The target was a transposase from Bacillota, possibly just one domain of it. The antibody Fv was modelled against a site made of helices and the short loops beside them.

Target sequence: MAKYSPEFKLHVVNEYLQGTLGYRLLAKKYQMSSPSPIKDWVRQYDQNGKSGLEPKENQGYTGEFKLNVLNSMKAPGASYSQTAIHFGISETGTIANWNAILLKEGGRGII

Starting heavy and light chains: VH: EVQLQQSGPELVKPGASVKISCKASGYSFTLHSINWMKQSPEKSLEWIGEINPRTGTTTDNQKFKAKATLTVDKSSSTAYMQLKSLTSEDSAVYYCARPPFEYWGQGTSVTVSS VL: DIVLTQSPASLAVSLGQRATISCRASESLLDLRVEMLQWYQQKPGQPPKVLIYAADDLNSGVPARFSGSGSGTDFSLNIHPVEEDDIAMYFCQQTLKKPWTFGGGTKLEIK

A model of the two together, with the target as the first chain:
Amino acid sequence: MAKYSPEFKLHVVNEYLQGTLGYRLLAKKYQMSSPSPIKDWVRQYDQNGKSGLEPKENQGYTGEFKLNVLNSMKAPGASYSQTAIHFGISETGTIANWNAILLKEGGRGII
Amino acid sequence: EVQLQQSGPELVKPGASVKISCKASGYSFTLHSINWMKQSPEKSLEWIGEINPRTGTTTDNQKFKAKATLTVDKSSSTAYMQLKSLTSEDSAVYYCARPPFEYWGQGTSVTVSS
Amino acid sequence: DIVLTQSPASLAVSLGQRATISCRASESLLDLRVEMLQWYQQKPGQPPKVLIYAADDLNSGVPARFSGSGSGTDFSLNIHPVEEDDIAMYFCQQTLKKPWTFGGGTKLEIK
Repeated sequence: MAKYSPEFKLHVVNEYLQGTLGYRLLAKKYQMSSPSPIKDWVRQYDQNGKSGLEPKENQGYTGEFKLNVLNSMKAPGASYSQTAIHFGISETGTIANWNAILLKEGGRGII
Repeated sequence: EVQLQQSGPELVKPGASVKISCKASGYSFTLHSINWMKQSPEKSLEWIGEINPRTGTTTDNQKFKAKATLTVDKSSSTAYMQLKSLTSEDSAVYYCARPPFEYWGQGTSVTVSS
Repeated sequence: DIVLTQSPASLAVSLGQRATISCRASESLLDLRVEMLQWYQQKPGQPPKVLIYAADDLNSGVPARFSGSGSGTDFSLNIHPVEEDDIAMYFCQQTLKKPWTFGGGTKLEIK
């Protein structure tokens, strides 16, 4: 499901909104096997704007939620795995990525 | 069904301004740009510009940048084009349309008389 | 701006025969895998109606006697067999670069 970058999805959505190609011809232009992903991206953009085109692991989480998750890891013995289970996060790599951003950029990078 | 309903005909004097409306229905207004075209009796169609109804951002044909101002009102699903400093050269039928140009308004005749 | 030159300006064709309208662009209209040219029919007092997208893609509900062809800079609209309902103005439009530009039009009459 990560076959297309958010930047590419946004480019195609904008072309749909402002250009003259329907879903089928856009799929043809970009050598896509089906117009269905473009229809989905347009719907997602209509609902949520640019953020609707990001990977789902990043869409469902507010900056406040991310910081709460990372704060819970300050406890002795905390692990990414146990933390993911506790907060209902499907992949520990998601939390690890948030922690790396926090260490590198501080809270501004997390939100 | 998708519809673009334009305001009625305008008869105006040189130097005046006119504001043409284009009310959209039957689809998500913010999902498609609204484009405006001019068709004078002796000329083909000319593209005036477009507006992104989600952001209010416009892309204008440089030829019409000083003549036309495009706006939208999301709450009424209506796009507007204001034409200013009118001259006889501005007498034409004006259309709104949305990509991929399957749907056009019925046209608004503007007549500038001295 | 991309200039589109239509020919002829006026065309008279017998019922049942073939009408061919030419559109020539000042530069190639190819965008990846799609020719960015549209054909329109316009009858008096009506807005234009799109007949053909992407040079050769017939719009839904348009009779199969309409067809488009061409690539790069040279394009044609073909009507065969011509029927009385086809009396109208015909325009090409390029959709490659803004500002969108249109051909000067071709008036089709029945002789």

The site centred on the loop from Gly19 to Gly22, flanked by Tyr16, Leu17 and Gln18 on one side and Arg24, Leu25, Lys28, Lys29 and Gln31 on the other, and extended to Tyr45 and Asp46. All structures and binding effects here are model predictions, not experimental findings.

Numbering runs sequentially along each chain, and numbered residues without a chain label belong to the target. Each design was built on and compared with the best so far, called the template. Edits came in groups, so their individual roles are inferences.

The first design changed heavy-chain His32 to Phe, light-chain Val34 to Ile and light-chain Met36 to Tyr. Bottom line: improved predicted binding. In CDR-H1, the Phe touched Leu17 as well as Tyr16. In CDR-L1, the longer Ile added Leu25 to its contacts with Leu21, Lys28 and Lys29, while the Tyr stayed against Leu21 and hydrogen-bonded to Glu15 and Lys29. Fuller coverage of the leucines plausibly outweighed the hydrogen bonds lost elsewhere. This became the template.

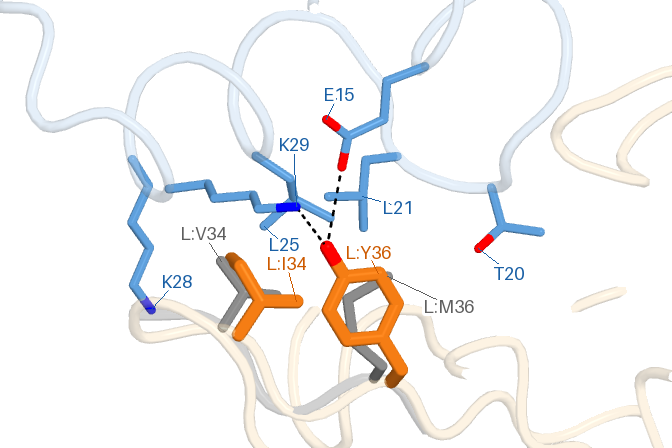
Light-chain Val34 to Ile and Met36 to Tyr near Glu15, Leu21, Leu25 and Lys29, with old side chains gray, new ones orange and target residues blue. Only one of the repeated predictions is pictured each time, with dashes for its possible hydrogen bonds; the text goes by what most predictions agree on, which may be fewer bonds.

Three light-chain changes came next: Gln38 to Phe, Ala54 to Leu and Asp57 to Ser. The predicted outcome was a steep decline. The model could not place this binder reliably, leaving no new contacts to read. The Gln had hydrogen-bonded to Thr20 and the Asp had formed a salt bridge with Arg24, neither of which the replacements could reproduce. A Leu may also have been too bulky where the Ala met Leu25.

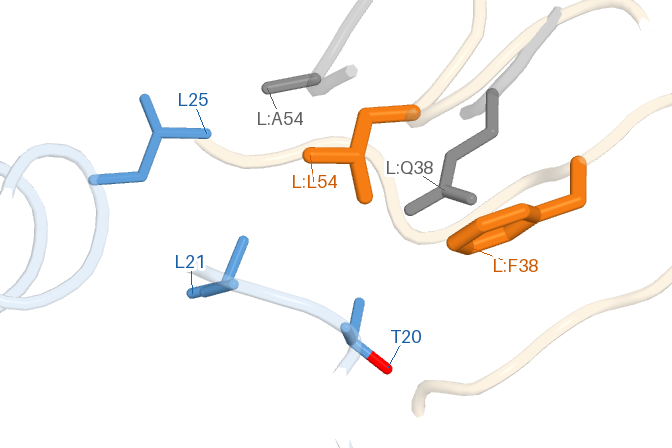
Light-chain Ala54 to Leu and Gln38 to Phe beside Thr20, Leu21 and Leu25.

Heavy-chain Phe32 to Met, with light-chain Leu32 to Tyr and Arg33 to Tyr, was a predicted loss for binding. The Met still met Tyr16 and Leu17, and the first Tyr still lay against Lys29. The clearer difference was at light-chain position 33, where the Arg had hydrogen-bonded to the Lys29 backbone and rested on Gln31. Its replacement only grazed Gln31.

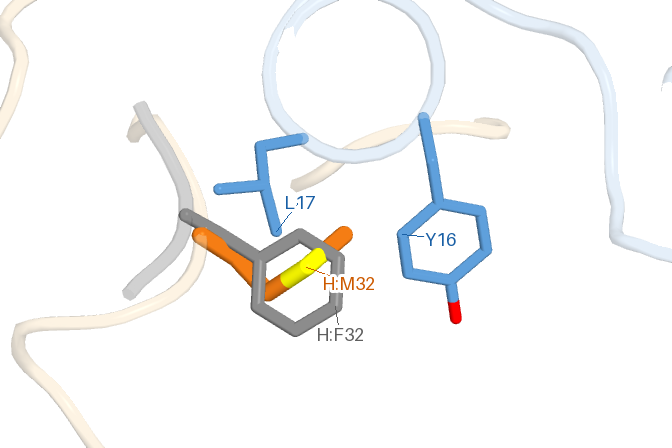
Heavy-chain Phe32 to Met against Tyr16 and Leu17.

With light-chain Leu32 to Ile, Asp57 to Leu and Thr95 to Val, the complex was predicted to be much looser than the template's. The Ile kept the Lys29 contact, but the Leu could only lean on Arg24 and Leu25, without a salt bridge. Val resembles Thr but lacks its hydroxyl, so a hydrogen bond to Thr20 disappeared. The heavy chain also lost its backbone bond to Leu17.

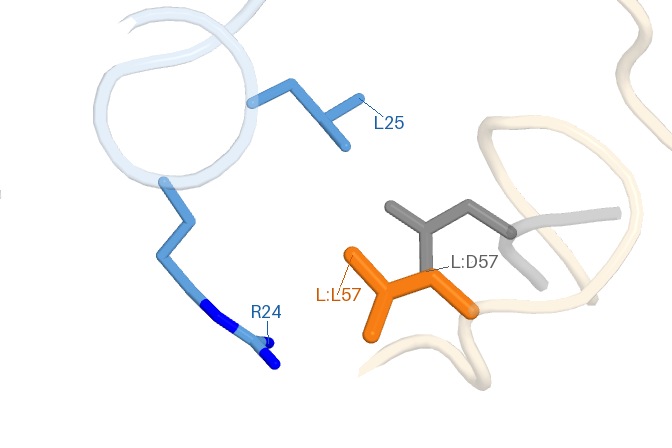
Light-chain Asp57 to Leu beside Arg24 and Leu25.

There was reason to expect stronger binding from heavy-chain Pro100 to Gln and Glu102 to Asn, with light-chain Leu32 to Trp. In CDR-H3, the Pro had touched only Thr20. The Gln reached Tyr16, Thr20, Leu21 and Gly22, and hydrogen-bonded to the Tyr16 backbone, as a flexible amide is well suited to do. That seems the likeliest contribution, since the Trp simply kept the Lys29 contact and neither residue at heavy-chain position 102 steadily touched the target. All three edits entered the template.

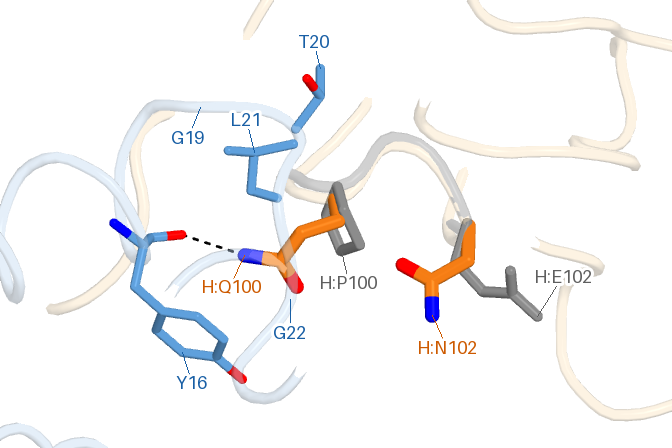
Heavy-chain Pro100 to Gln and Glu102 to Asn, shown with Tyr16 and the Gly19 to Gly22 loop.

The bottom line on heavy-chain Pro99 to Gly and Gln100 to Glu, plus light-chain Arg33 to Tyr, was far poorer predicted binding. No dependable arrangement emerged. The Pro had rested on Leu17 and Gln18, and a Gly offers neither its surface nor its rigidity. A charged Glu cannot donate the Gln's hydrogen bond, and the Arg's link to Lys29 was at risk again.

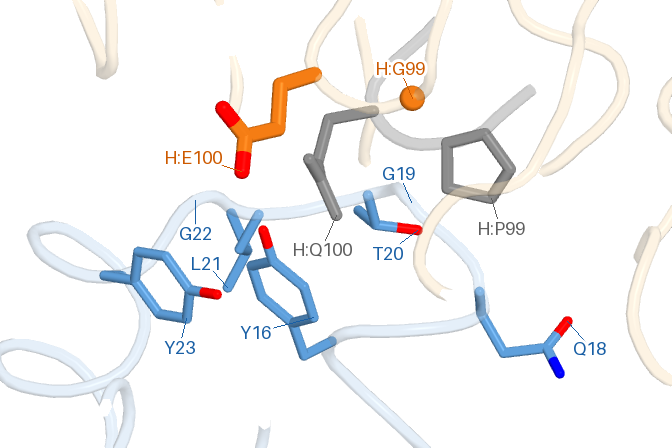
Heavy-chain Gln100 to Glu and Pro99 to Gly near Tyr16 and Gln18 through Tyr23.

The heavy chain then received Leu31 to Arg, Phe32 to His and Gln100 to His. The computed result was a large decline in binding. The Arg stayed by Asp46 and touched Val42 but gave up Leu17 and Tyr45, and the His replacing Phe also lost Leu17. The other His traded the Tyr16 hydrogen bond for bonds to the Gly19, Thr20 and Leu21 backbone. These apparently could not make up for uncovering Leu17.

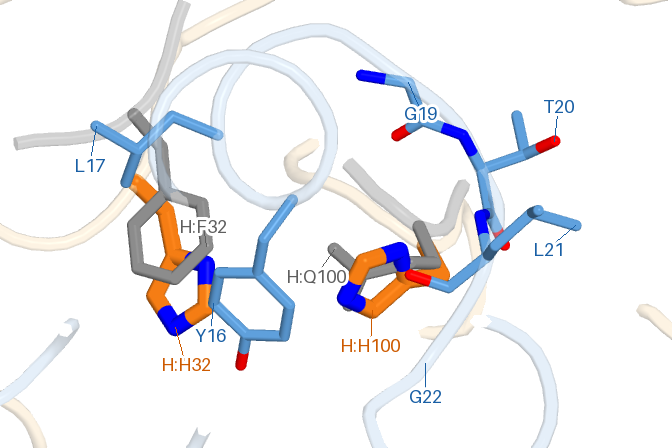
Heavy-chain Gln100 to His and Phe32 to His with Tyr16, Leu17 and Gly19 through Gly22.

Heavy-chain Ser28 to Arg and Leu31 to Phe, with light-chain Arg33 to Ala, came out as a loss for modelled binding. The new Arg replaced the Ser's hydrogen bond to Asp46 with a salt bridge and a backbone bond, and the Phe added Val42 to the Leu's contacts. Both looked reasonable, which casts suspicion on the Ala: it brushed Lys28 but held neither Lys29 nor Gln31.

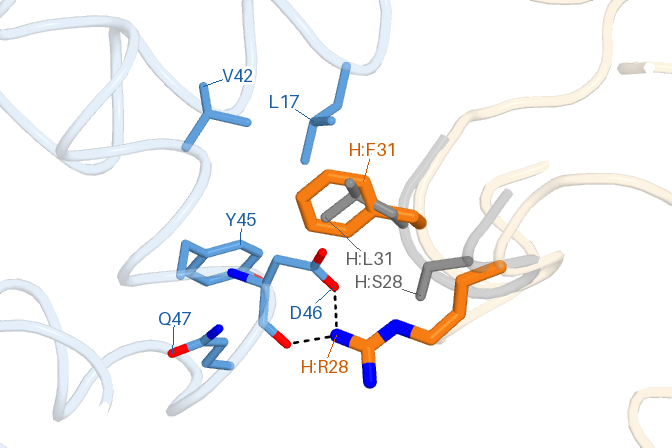
Heavy-chain Leu31 to Phe and Ser28 to Arg near Leu17, Val42, Tyr45 and Asp46.

The complex bearing heavy-chain Gln100 to Pro and light-chain Glu35 to Ser and Tyr36 to Met was likely much looser than the template's, by prediction. The Pro fell back to touching Thr20 alone, and the Met kept Leu21 but lost the Lys29 hydrogen bond. Light-chain position 35 had no steady contact either way, so the two reversions were the natural suspects.

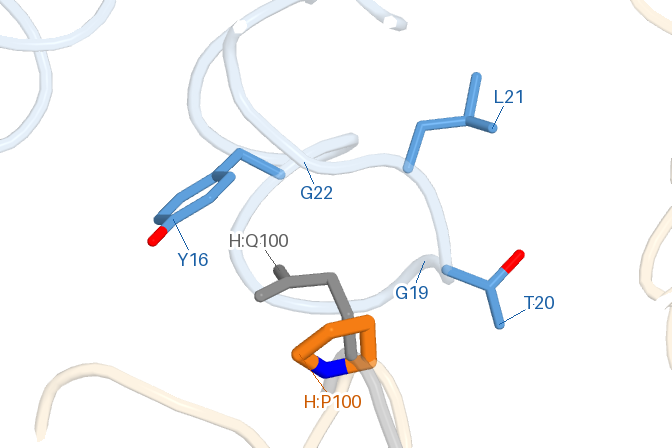
Heavy-chain Gln100 to Pro beside Tyr16 and Gly19 through Gly22.

Weaker binding was expected from heavy-chain Pro99 to Gly with light-chain Trp32 to Gly and Trp100 to Tyr. The heavy-chain Gly left Leu17 and Gln18 and only skimmed Gly19 and Thr20, while the light-chain Gly lost Lys29. The Tyr preserved the Trp's contact with Thr20. Removing two side chains probably cost both contact surface and loop stiffness.

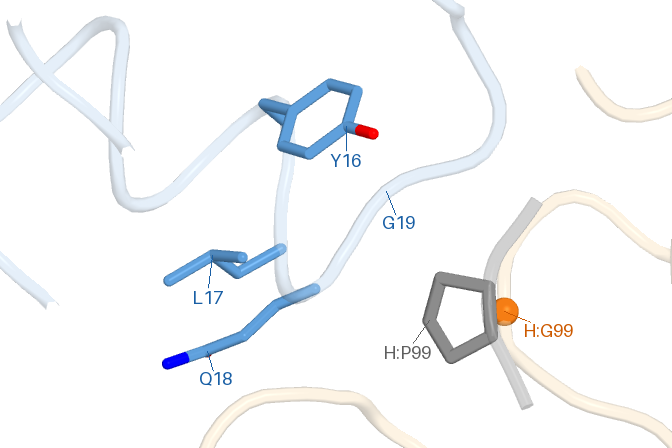
Heavy-chain Pro99 to Gly next to Tyr16 through Gly19.

For heavy-chain Phe32 to Lys with light-chain Arg33 to Lys and Ile34 to Leu, the bottom line was much poorer predicted binding. The heavy-chain Lys hydrogen-bonded to Tyr16 but abandoned Leu17. The light-chain Lys lost the Lys29 backbone bond and hardly reached Gln31, suggesting that positive charge alone could not stand in for Arg. The Leu kept the Ile's contacts.

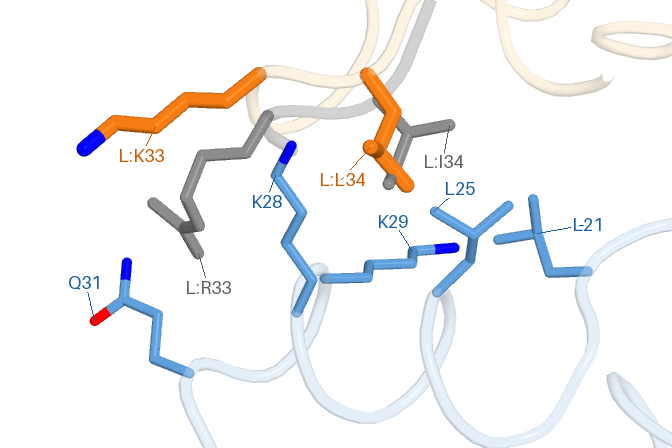
Light-chain Ile34 to Leu and Arg33 to Lys near Leu21, Leu25, Lys28, Lys29 and Gln31.

Another design changed light-chain Ile34 to Arg, Tyr36 to Leu and Thr95 to Ser. The predicted outcome was a sharp decline. With no trustworthy placement, only the old contacts offered clues. The Ile had sat among Leu21, Lys28 and Lys29, an unwelcoming place for another positive charge, and a Leu could not supply the Tyr's hydrogen bond. The Ser at least retained a hydroxyl for Thr20.

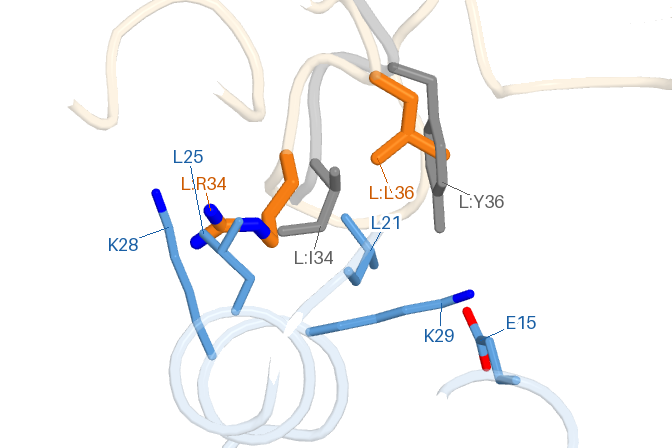
Light-chain Ile34 to Arg and Tyr36 to Leu, laid onto the template's pose near Glu15, Leu21, Leu25, Lys28 and Lys29.

Heavy-chain Pro99 to Ile and Phe101 to Tyr, with the light-chain framework edit Tyr53 to Glu, amounted to a large predicted loss. The Ile touched Thr20 instead of Leu17 and Gln18, and the new Tyr moved from Thr20 to Gly22, bonding to the Tyr23 backbone. The Glu rested on Leu25, which its predecessor had only grazed. Heavy-chain Ser33 lost its backbone bond to Leu17, suggesting that the heavy chain had shifted.

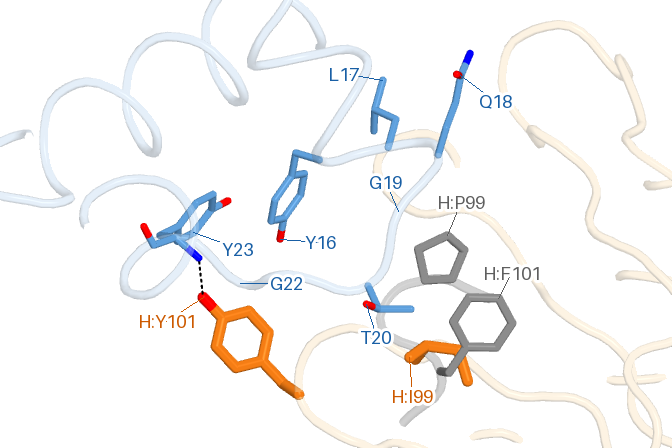
Heavy-chain Pro99 to Ile and Phe101 to Tyr along Tyr16 through Thr20, Gly22 and Tyr23.

Light-chain Trp32 to Leu, Asp57 to Glu and Trp100 to Leu gave a complex modelled as looser than the template's. The first Leu still met Lys29, and the Glu kept both the Arg24 salt bridge and the Leu25 contact. The visible loss was in CDR-L3, where the smaller Leu no longer reached Thr20.

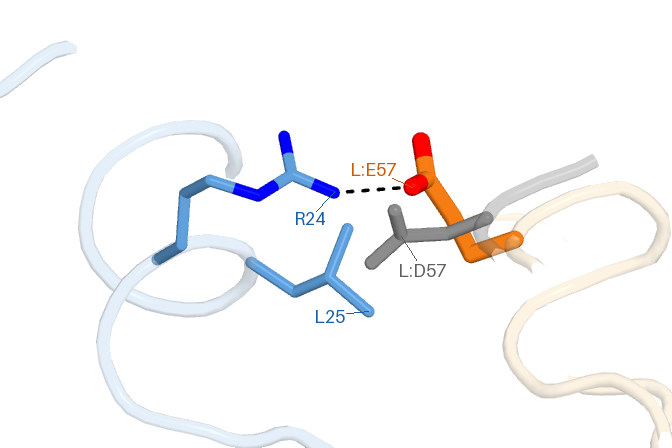
Light-chain Asp57 to Glu beside Arg24 and Leu25.

There was reason to expect much weaker binding from heavy-chain Ser28 to Arg with light-chain Tyr36 to Phe and Asp57 to Gln. The Arg again paired with Asp46. The Phe kept Leu21 but had no hydroxyl for Lys29, while the neutral Gln reduced the Arg24 salt bridge to a hydrogen bond and lost Leu25. The new charge pair apparently did not offset these losses.

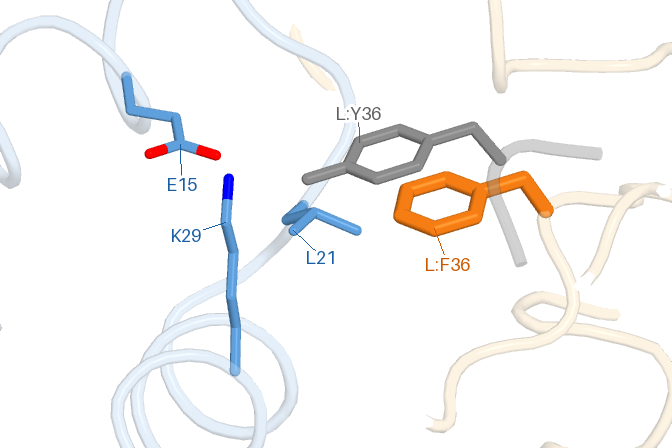
Light-chain Tyr36 to Phe near Glu15, Leu21 and Lys29.

The bottom line on heavy-chain Ser33 to Thr and Glu50 to Asp, with light-chain Thr95 to Ser, was improved predicted binding. The Thr kept the Leu17 backbone bond and Gln18 contact, the Ser kept the Thr20 hydrogen bond, and the Asp gave up a faint touch on Gln18. These contacts hardly explained the gain, although light-chain Asp31 regained a salt bridge with Lys29 and light-chain Trp100 reached Gly19. This became the template.

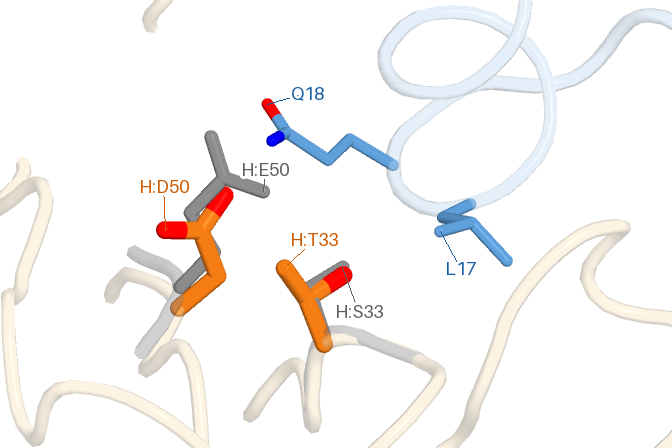
Heavy-chain Ser33 to Thr and Glu50 to Asp beside Leu17 and Gln18.

The binder next received heavy-chain Ser28 to Asp and Pro99 to Ile, with light-chain Ser95 to Pro. Computed binding declined steeply. The Asp put a negative charge beside Asp46 where a hydrogen bond had been. The Ile touched Gln18 and Gly19 but lost Leu17, and the new Pro met Thr20 without bonding to it. Heavy-chain Gln100 also lost some contact with Tyr16 and Gly22.

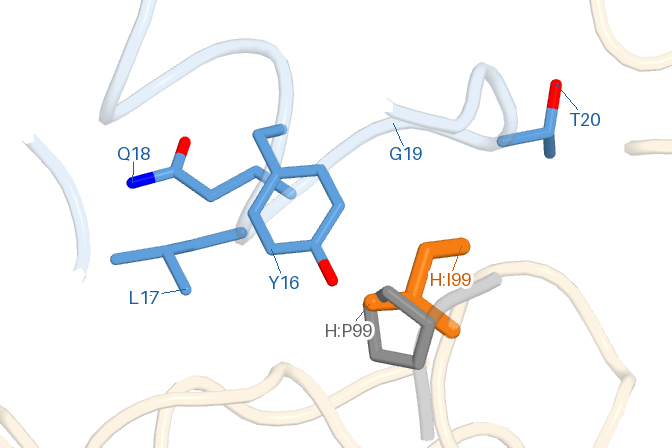
Heavy-chain Pro99 to Ile beside Tyr16 through Thr20.

Heavy-chain Gln100 to Glu, with light-chain Tyr36 to Gly and Asp57 to Glu, was a large predicted loss. The heavy-chain Glu bonded to the Gly22 backbone and kept Leu21, but left Tyr16 and Thr20. The Gly lost both Leu21 and Lys29. The light-chain Glu formed salt bridges with Arg24 and Lys28, seemingly too little to compensate.

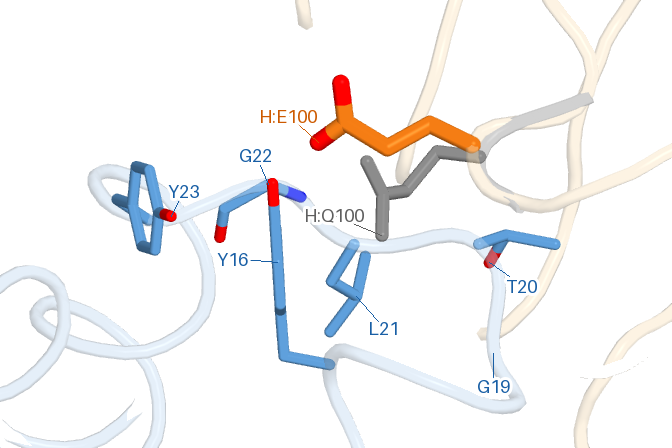
Heavy-chain Gln100 to Glu with Tyr16 and Gly19 through Tyr23.

The best design overall therefore carried heavy-chain Phe32, Thr33, Asp50, Gln100 and Asn102, and light-chain Trp32, Ile34, Tyr36 and Ser95. It had a confidently modelled interface and was predicted to bind far better than the start.

Final heavy and light chains: VH: EVQLQQSGPELVKPGASVKISCKASGYSFTLFTINWMKQSPEKSLEWIGDINPRTGTTTDNQKFKAKATLTVDKSSSTAYMQLKSLTSEDSAVYYCARPQFNYWGQGTSVTVSS VL: DIVLTQSPASLAVSLGQRATISCRASESLLDWRIEYLQWYQQKPGQPPKVLIYAADDLNSGVPARFSGSGSGTDFSLNIHPVEEDDIAMYFCQQSLKKPWTFGGGTKLEIK

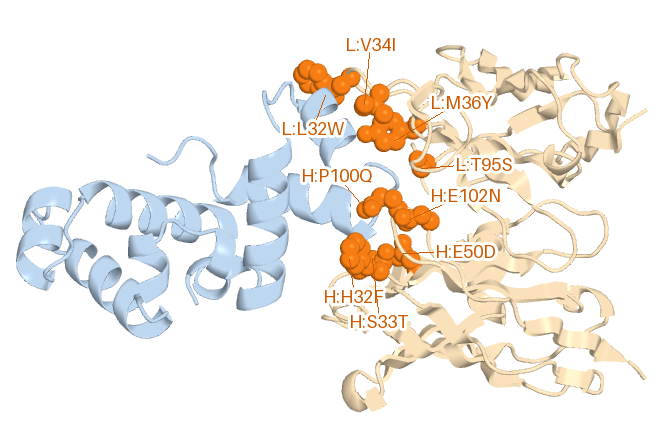
The whole final complex, with the target pale blue, the binder pale orange and side chains that differ from the start as orange spheres.

For this target, the predictions favored nonpolar cover over Leu17 from heavy-chain Leu31, Phe32 and Pro99, with heavy-chain Thr33 bonding backbone to backbone. The central loop suited a neutral amide at heavy-chain position 100, reaching the Tyr16 backbone. Around Thr20, they favored a small hydroxyl side chain at light-chain position 95, along with light-chain Gln38 and the rings of light-chain Trp100 and heavy-chain Phe101.

On the positively charged flank, the preferred light chain had Arg33 for the Lys29 backbone, a nonpolar Ile34, and Tyr36 to cover Leu21 while bonding to Lys29. Light-chain Asp31 and Asp57 supplied acidic partners for Lys29 and Arg24.

The predictions argued against uncovering Leu17, replacing heavy-chain Pro99 or Gln100, stripping the hydroxyl from light-chain position 36 or 95, and neutralizing light-chain Asp57. They also disfavored like charges, whether an acid beside Asp46 or a base at light-chain position 34. Each of these preferences came from grouped edits, so those that recurred across designs deserve the most weight.